# Designing a minibinder against an Actinomycetes mRNA interferase

This site on an mRNA interferase from Actinomycetes mixes aromatic and aliphatic side chains with acidic loops and arginines. The chemical problem is to cover the greasy surface without burying a charge that has no partner. The binder is an 86-residue miniprotein. All structures and binding effects described here are computed, and none has been measured.

Target sequence: MTDTAPALERGAVVWVDSDPTAGREQRGTRPALIVCSTDYLASVRDLAIVVPITSVDRGWPHHVPVEGDRTGLSKPSFAMTEQPRTTSTTRITRRTGTAGTDTMRRVDRWLRDFLDMSRGPGRE

Starting binder: MPRFRVVAAFDPRSRTYALRITNVETGRTTYAFLDARTRRLTLIPREDRARRARADAIIRREGGERFELSGTLDLFDLRVRLRRLQ

Structure prediction before any mutation:
């Protein structure tokens, strides 16, 4: 049993319960990568912005390998940067680790490329 | 805060919204699908010309509803926005 409330921060690898309105293909607890800033998490306490993580390697450049010393993932895994979504922090049930700095830089690059968003100073 | 102009059209065959999303500050446009059942947004990579063309064709065929979003949070949870507009 995971007995620790997850510490949420940008780069955390977390597990998220499915939204009740999600389809059956998405039921269960699935891994995701927190991509919003730590300032966002502190100021918008009930929400996090994540990208889902898959173990399926489709070879897409926008499916960024989730790497780092302490990700907590047991298989090669990929952040699907084309599917950013907002989730309630109450649906985040555990944190297994943290993605490395290079992974986060590449994820940010893809998110910016999709939406042409300005990168502010709140990278953390 | 970036603002986005959205044109959204529902495709009843796939039960999917096709979206054309324009960043008002840069003028740059991207395309996306929003699954009406799961409410999941999928941004279409710039290099995926086939899916971008499909999304655009749905918008032209079905006609789109226009609205604006006032920030990235609203964009990433568009399912709430579209539900209230229907």
């Amino acid at each position: 049993m995971t007995d620790t409330a997850p510490a949420l921060e940008r780069g955390a690898v977390v597990w998220v319960d499915s939204d009740p309105t999600a389809g059956r293909e998405q039921r269960g607890t699935r891994p995701a990568l927190i991509v919003c800033s730590t300032d966002y998490l502190a100021s918008v306490r009930d929400l996090a912005i994540v990208v889902p993580i898959t173990s399926v390697d489709r070879g897409w450049p926008h499916h960024v390998p989730v790497e780092g010393d302490r990700t907590g993932l047991s298989k090669p895994s990929f952040a699907m940067t084309e599917q950013p979504r907002t989730t309630s922090t109450t649906r985040i049930t555990r944190r297994t680790g943290t993605a490395g700095t290079d992974t986060m830089r590449r994820v940010d690059r893809w998110l910016r490329d999709f939406l042409d968003m300005s990168r502010g100073p709140g990278r953390e | 805060m970036p603002r986005f102009r959205v044109v959204a059209a529902f495709d009843p065959r796939s039960r999917t919204y096709a979206l054309r999303i324009t960043n008002v500050e840069t003028g740059r446009t991207t395309y996306a699908f929003l699954d009406a059942r799961t409410r999941r947004l999928t941004l279409i990579p710039r290099e995926d010309r086939a899916r971008r063309a499909r999304a655009d064709a749905i918008i032209r065929r079905e006609g789109g509803e226009r609205f604006e979003l006032s920030g990235t949070l609203d964009l990433f949870d568009l399912r709430v926005r579209l539900r209230r507009l229907q």

Each variant is built on the best design so far, called the parent, and compared with it. Swaps are always in the binder.

## Strands 3 and 4 and the loop between them

The first variant is L41K, and computed binding goes down. In the parent, L41 on strand 4 only grazes the target's E82, Q83 and P84. A lysine might look like a partner for that glutamate, but the variant cannot be placed reliably on the target. One possible reason is that a charge costs more to strip of water here than it gains by pairing.

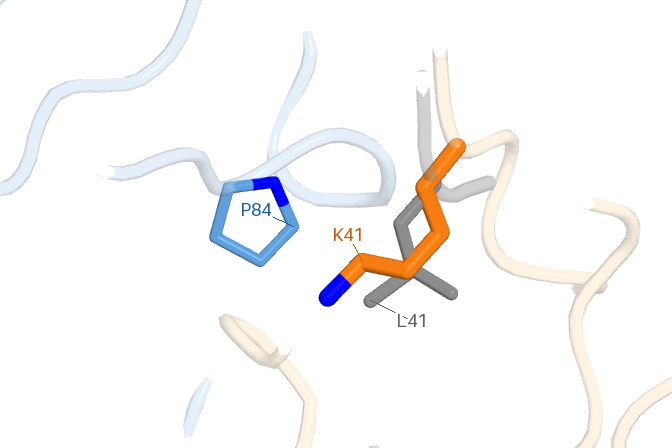
L41K laid onto the parent's pose near target P84, with the old side chain gray, the new one orange and target residues blue. These views use one predicted model apiece and draw its polar contacts as dashes; only those that persist from model to model count as bonds in the text.

R28E is predicted to be harmful. R28, on strand 3, lies against the target's D116 and forms a salt bridge with it. Glutamate would put one negative charge beside another, so repulsion is a likely explanation, although there is no dependable bound structure to confirm it.

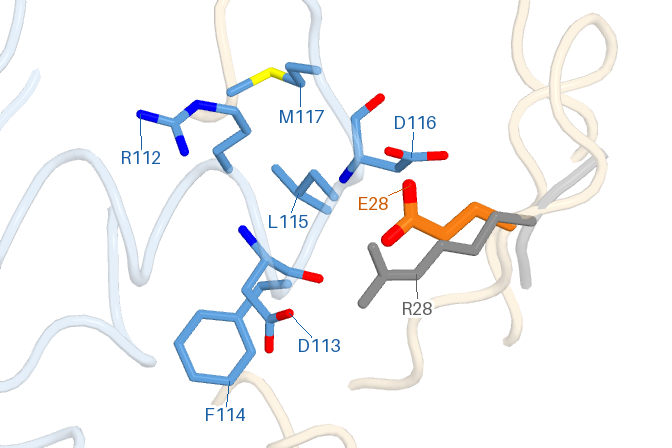
R28E laid onto the parent's pose, beside target residues R112 through M117.

With T38S+R39I, computed binding also drops. The binder's loop residue T38 brushes the target's T21, A22 and G23, while R39 on strand 4 has no lasting contact. Together the swaps remove a methyl group and a positive charge, and the binding position becomes uncertain. Such light contacts do not explain the loss, and neither swap can be blamed alone.

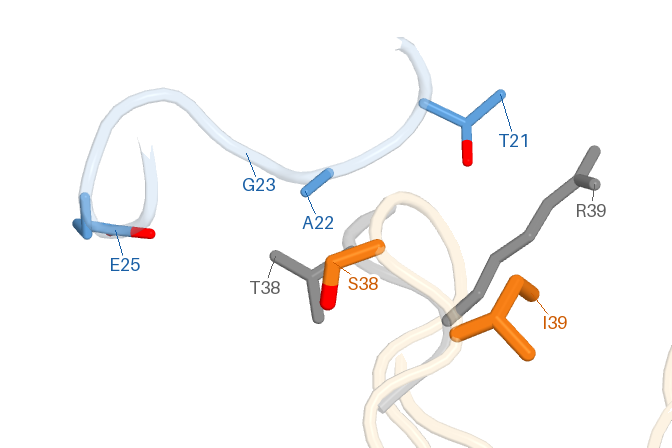
T38S+R39I laid onto the parent's pose, with target T21, A22, G23 and E25.

## Helix 2, strand 4 and the loop that follows it

T72V+R79A sends computed binding up sharply. Both positions are on helix 2. T72 rests against the target's M117, whereas valine, with a methyl in place of the hydroxyl, lightly touches target L115, M117 and E124. R79 just reaches target T86, and alanine makes no steady contact. The salt bridge from binder R28 to target D116 disappears.

A less polar helix may suit this largely hydrophobic patch, but this variant alone cannot divide the credit. Both swaps are carried forward in the new parent.

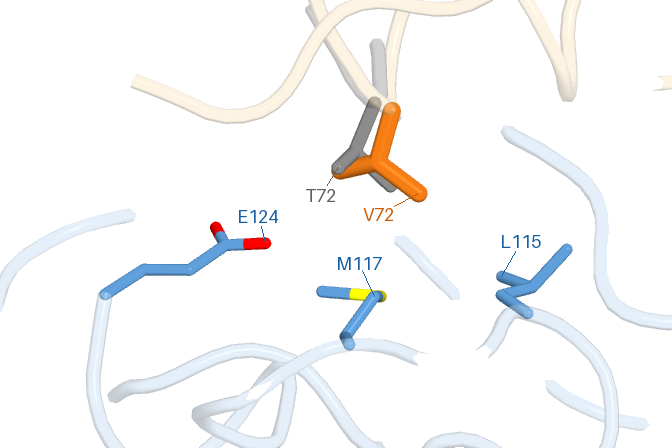
T72V with target L115, M117 and E124.

L41E+P45G is predicted to be very harmful. L41 skims the target's E82 and Q83, and P45, in the loop after strand 4, sits against target H62 and F114. The variant finds no convincing placement. Glutamate would bring an acid near an acid, while glycine removes the proline ring and loosens the backbone. Either swap, or both, could be responsible.

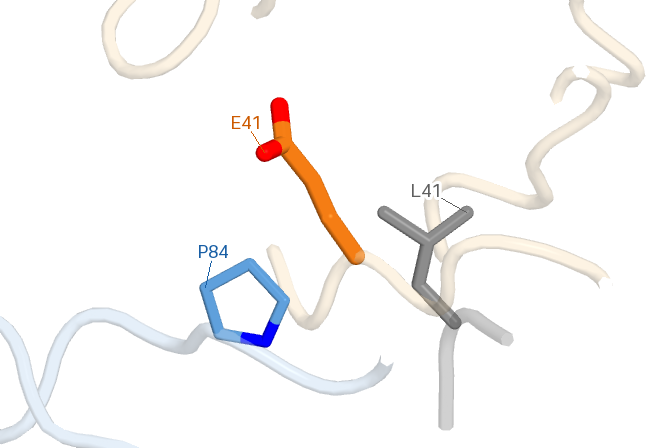
L41E near target P84.

Computed binding falls steeply with L75N. The parent's L75, on helix 2, nestles against the target's L115 in a simple hydrophobic contact. Asparagine is similar in size, but its amide needs hydrogen bonds that a leucine side chain cannot supply. That mismatch probably explains why the modelled complex is no longer well defined.

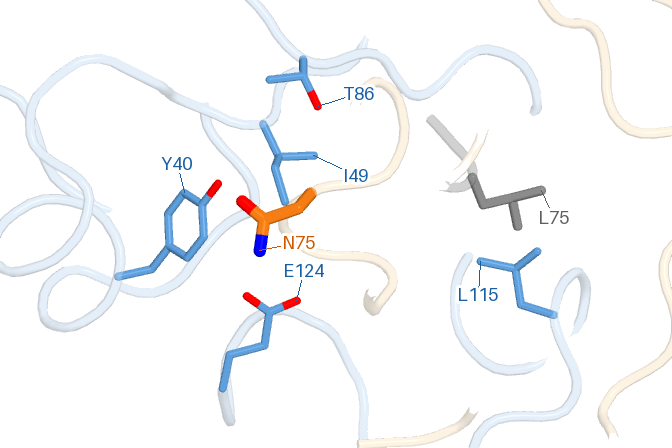
L75N laid onto the parent's pose, with target Y40, I49, T86, L115 and E124.

R40A+R46Y is predicted to do substantial harm. R40 on strand 4 hydrogen-bonds to the target's Q26, despite lying near the like charge of target R85. The binder's loop residue R46 forms a salt bridge with target D113. Alanine cannot make that hydrogen bond, tyrosine lacks the charge for that bridge, and no trustworthy pose emerges. Any relief from repulsion seems outweighed, though the two swaps cannot be separated.

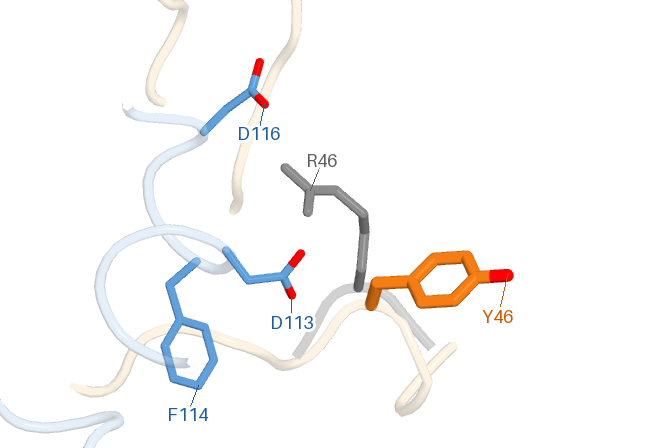
R46Y laid onto the parent's pose, with target D113, F114 and D116.

For L78P+A79R, computed binding goes far down. Position 78 on helix 2 has no steady contact with the target as either leucine or proline. A79 has none either, and the restored arginine only grazes target L47. Binder R28 regains its salt bridge to target D116, but binder D77 stops packing against target T86. Proline lacks the backbone NH that a helix needs, so it may distort helix 2 and displace its neighbours.

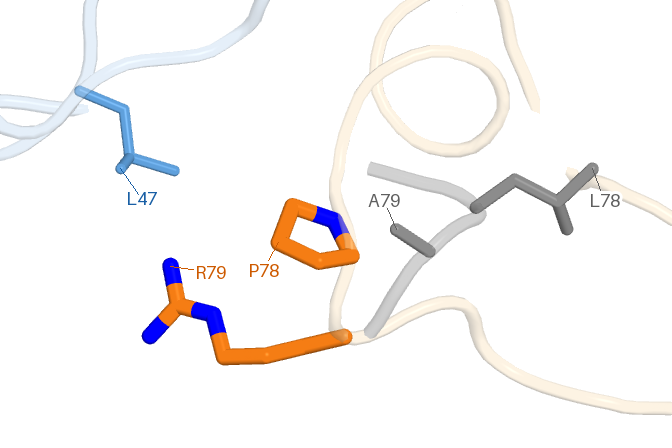
L78P+A79R near target L47, with the parent laid onto the new pose.

A79R by itself is predicted to be harmful, though less so than the pair. Arginine again brushes the target's L47, where alanine makes no steady contact, and the binder's R28 bridge again returns. Meanwhile, binder N23 loses its hydrogen bond to the backbone of target L115, and binder T26 no longer rests on target D116.

This reversal isolates position 79: with V72 present, the predictions prefer alanine, perhaps because a long cation with no partner shifts how the binder sits. It also suggests that proline adds damage of its own in the previous variant.

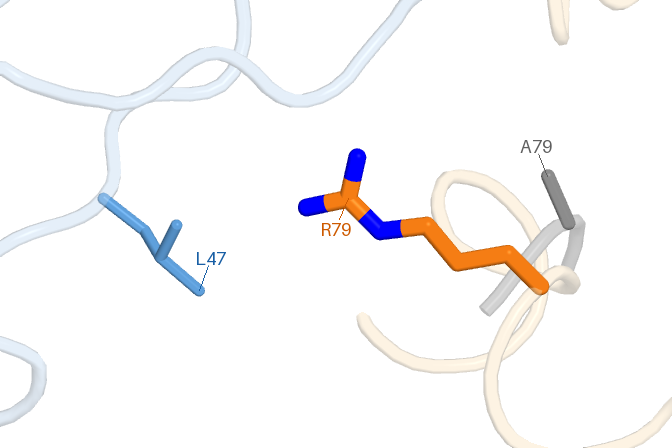
A79R near target L47, with the parent laid onto the new pose.

L43P lowers computed binding by a wide margin. L43 on strand 4 does two jobs: its backbone hydrogen-bonds to the backbone of the target's E82, and it packs against target E82, P84, F114 and L115. Proline has no backbone NH, fits strands poorly and lacks leucine's reach. It plausibly spoils both jobs, and the variant has no reliable docking position.

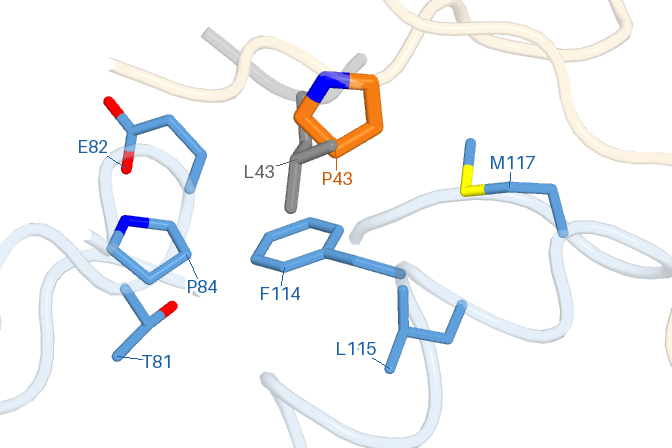
L43P with target T81, E82, P84, F114, L115 and M117.

I44V brings computed binding down. This loop residue makes only glancing contact with the target's F114, before and after losing a carbon. The salt bridge from binder R28 to target D116 even reappears, so the contacts do not account for the result.

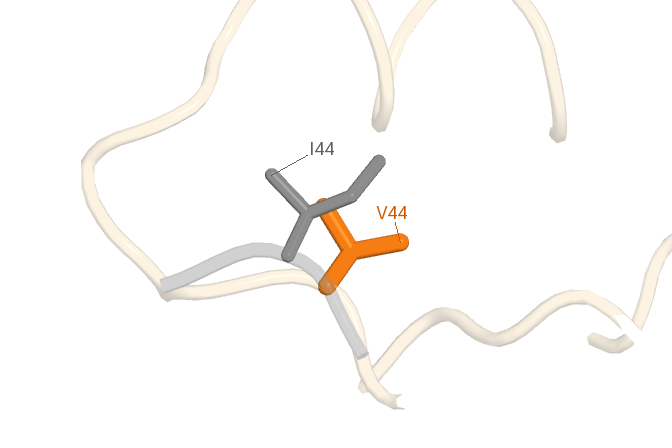
I44V, with no target residue close enough to be drawn.

L73I is predicted to be helpful. In the current parent, L73 on helix 2 lies against the target's L47 and T86, whereas isoleucine meets target Y40 and I49. The two side chains have the same size and similar hydrophobicity, so shape is the likely cause: branching closer to the backbone may fit this aromatic and aliphatic surface better. L73I joins T72V and R79A in the parent.

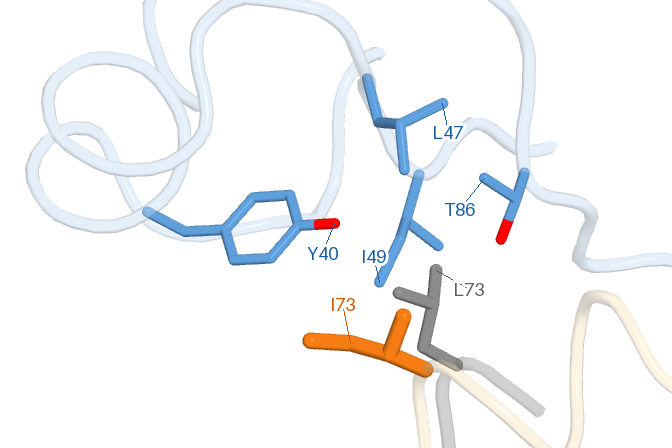
L73I with target Y40, L47, I49 and T86.

With E47A, computed binding goes up. The binder's loop residue E47 just touches the target's W110, and alanine keeps no steady contact. Elsewhere, binder R40 recovers its hydrogen bond to target Q26, which the current parent lacks. Removing a carboxylate with no partner on the target may help near a surface that carries several acids, although the effect could be indirect. This variant becomes the parent.

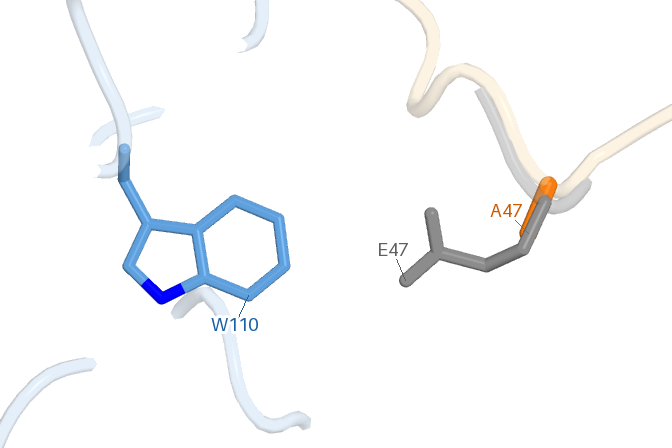
E47A near target W110.

## Strand 4 and its flanking loops

R37H is predicted to be strongly harmful. R37, in the loop before strand 4, forms a salt bridge with the target's E25. Histidine is shorter and mostly neutral, and it only brushes target T21. Binder R40 also loses its hydrogen bond to target Q26, and binder F76 comes away from target R85. The position appears to need arginine's reach, its charge, or both.

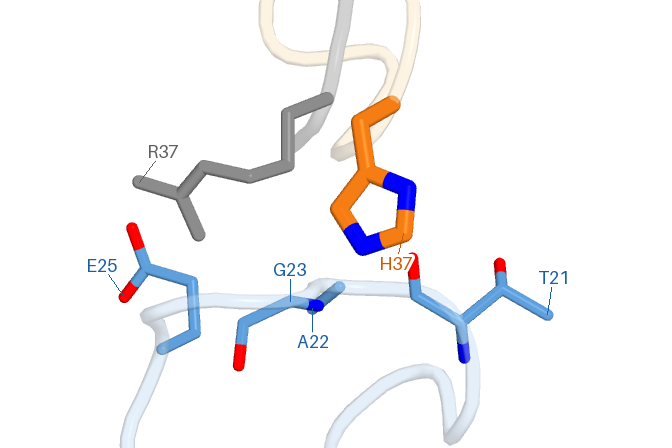
R37H with target T21, A22, G23 and E25.

T42I causes a large drop in computed binding. T42 on strand 4 sits against the target's E82, while isoleucine contacts target Q83 instead. Binder R46 regains a salt bridge with target D113, but binder R37 and R40 lose their bonds to target E25 and Q26. A bulkier side chain without a hydroxyl may suit this polar spot poorly and nudge the strand, pulling those arginines off their partners.

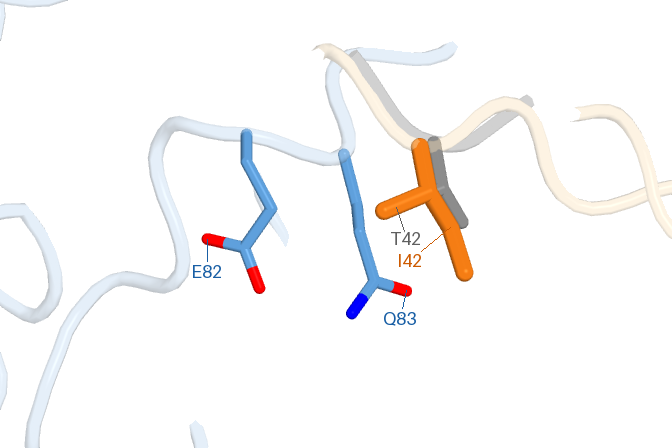
T42I with target E82 and Q83.

Computed binding goes down heavily with I44F. Like isoleucine, phenylalanine in this loop scarcely reaches the target's F114, so the ring adds no real packing. Farther off, binder N23 loses its hydrogen bonds to the backbone of target L115 and D116, and binder T26 loses its hydrogen bond to D116. Since both a smaller and a larger hydrophobe fare worse, I44 may help set the binder's own shape.

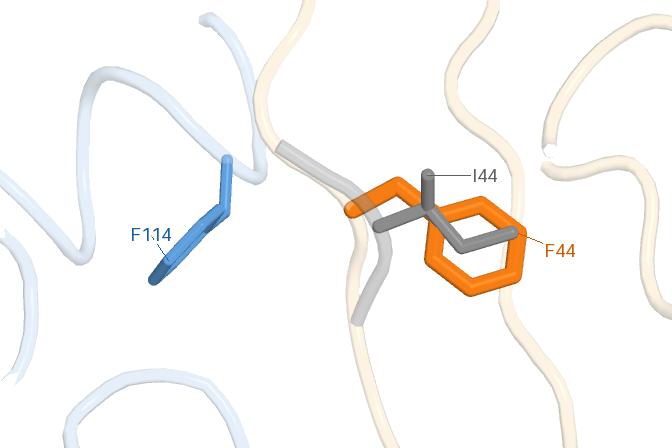
I44F near target F114.

R40W is predicted to be highly harmful. In this parent, R40 on strand 4 hydrogen-bonds to the target's Q26 and packs against Q26 and R85, close to the positive charges of target R30 and R85. Tryptophan removes the charge conflict and still lies on R85, but the Q26 contacts vanish, as does the bridge from binder R37 to target E25. In line with R40A+R46Y, the polar network seems to be worth more than the repulsion costs.

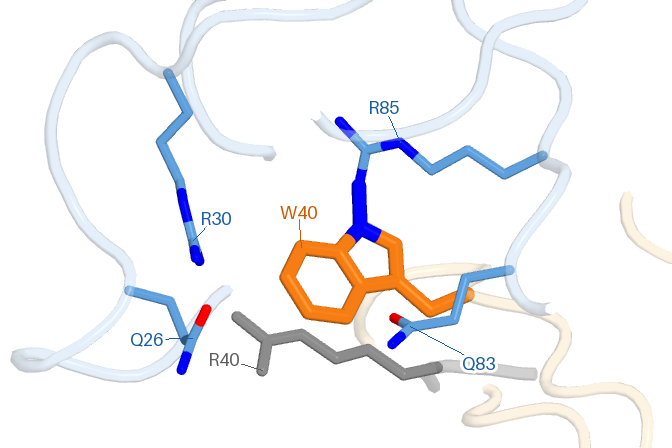
R40W with target Q26, R30, Q83 and R85.

## The interface as a whole

The best design is T72V+R79A+L73I+E47A. Its computed binding is far above that of the starting binder, and its interface is predicted with confidence.

Final binder: MPRFRVVAAFDPRSRTYALRITNVETGRTTYAFLDARTRRLTLIPRADRARRARADAIIRREGGERFELSGVIDLFDLAVRLRRLQ

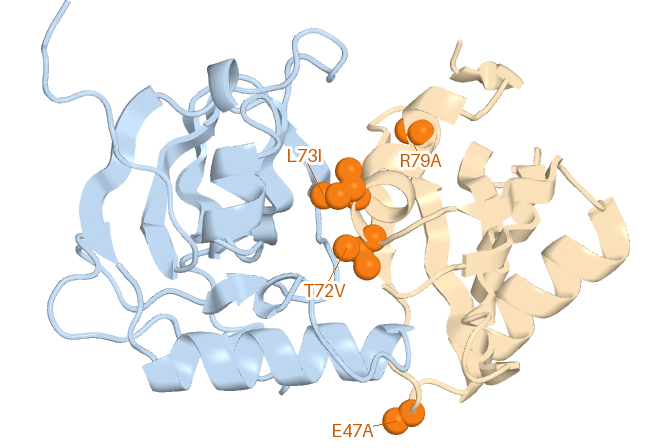
The final complex, with the target pale blue, the binder pale orange and the side chains that differ from the start as orange spheres.

The predictions favor a hydrophobic centre. On the binder's helix 2, V72 covers target M117, I73 meets target Y40 and I49, and L75 and F76 close over target L115. The binder's F4 and I21 also reach that leucine, though they and F76 are never varied. On strand 4, they favor a hydrophobic residue like L43 that can also pair its backbone with target E82, with binder P45 nearby against target H62 and F114.

Around that centre, the predictions favor specific polar partners: binder R37 for target E25, binder R40 for target Q26, and the small, polar binder T42 against target E82. The binder's N23, T26 and T30, also unvaried, hydrogen-bond to the target's F114 to D116 stretch. Alanine is preferred to the original charged residues at binder positions 47 and 79, and isoleucine is preferred at 44.

The predictions argue against a charge at binder position 41, an acid at 28, a polar amide at 75, and proline at 43 or 78. They also give little reason to chase salt bridges for their own sake, since those from binder R28 and R46 appear in poorer variants and are absent from the final design.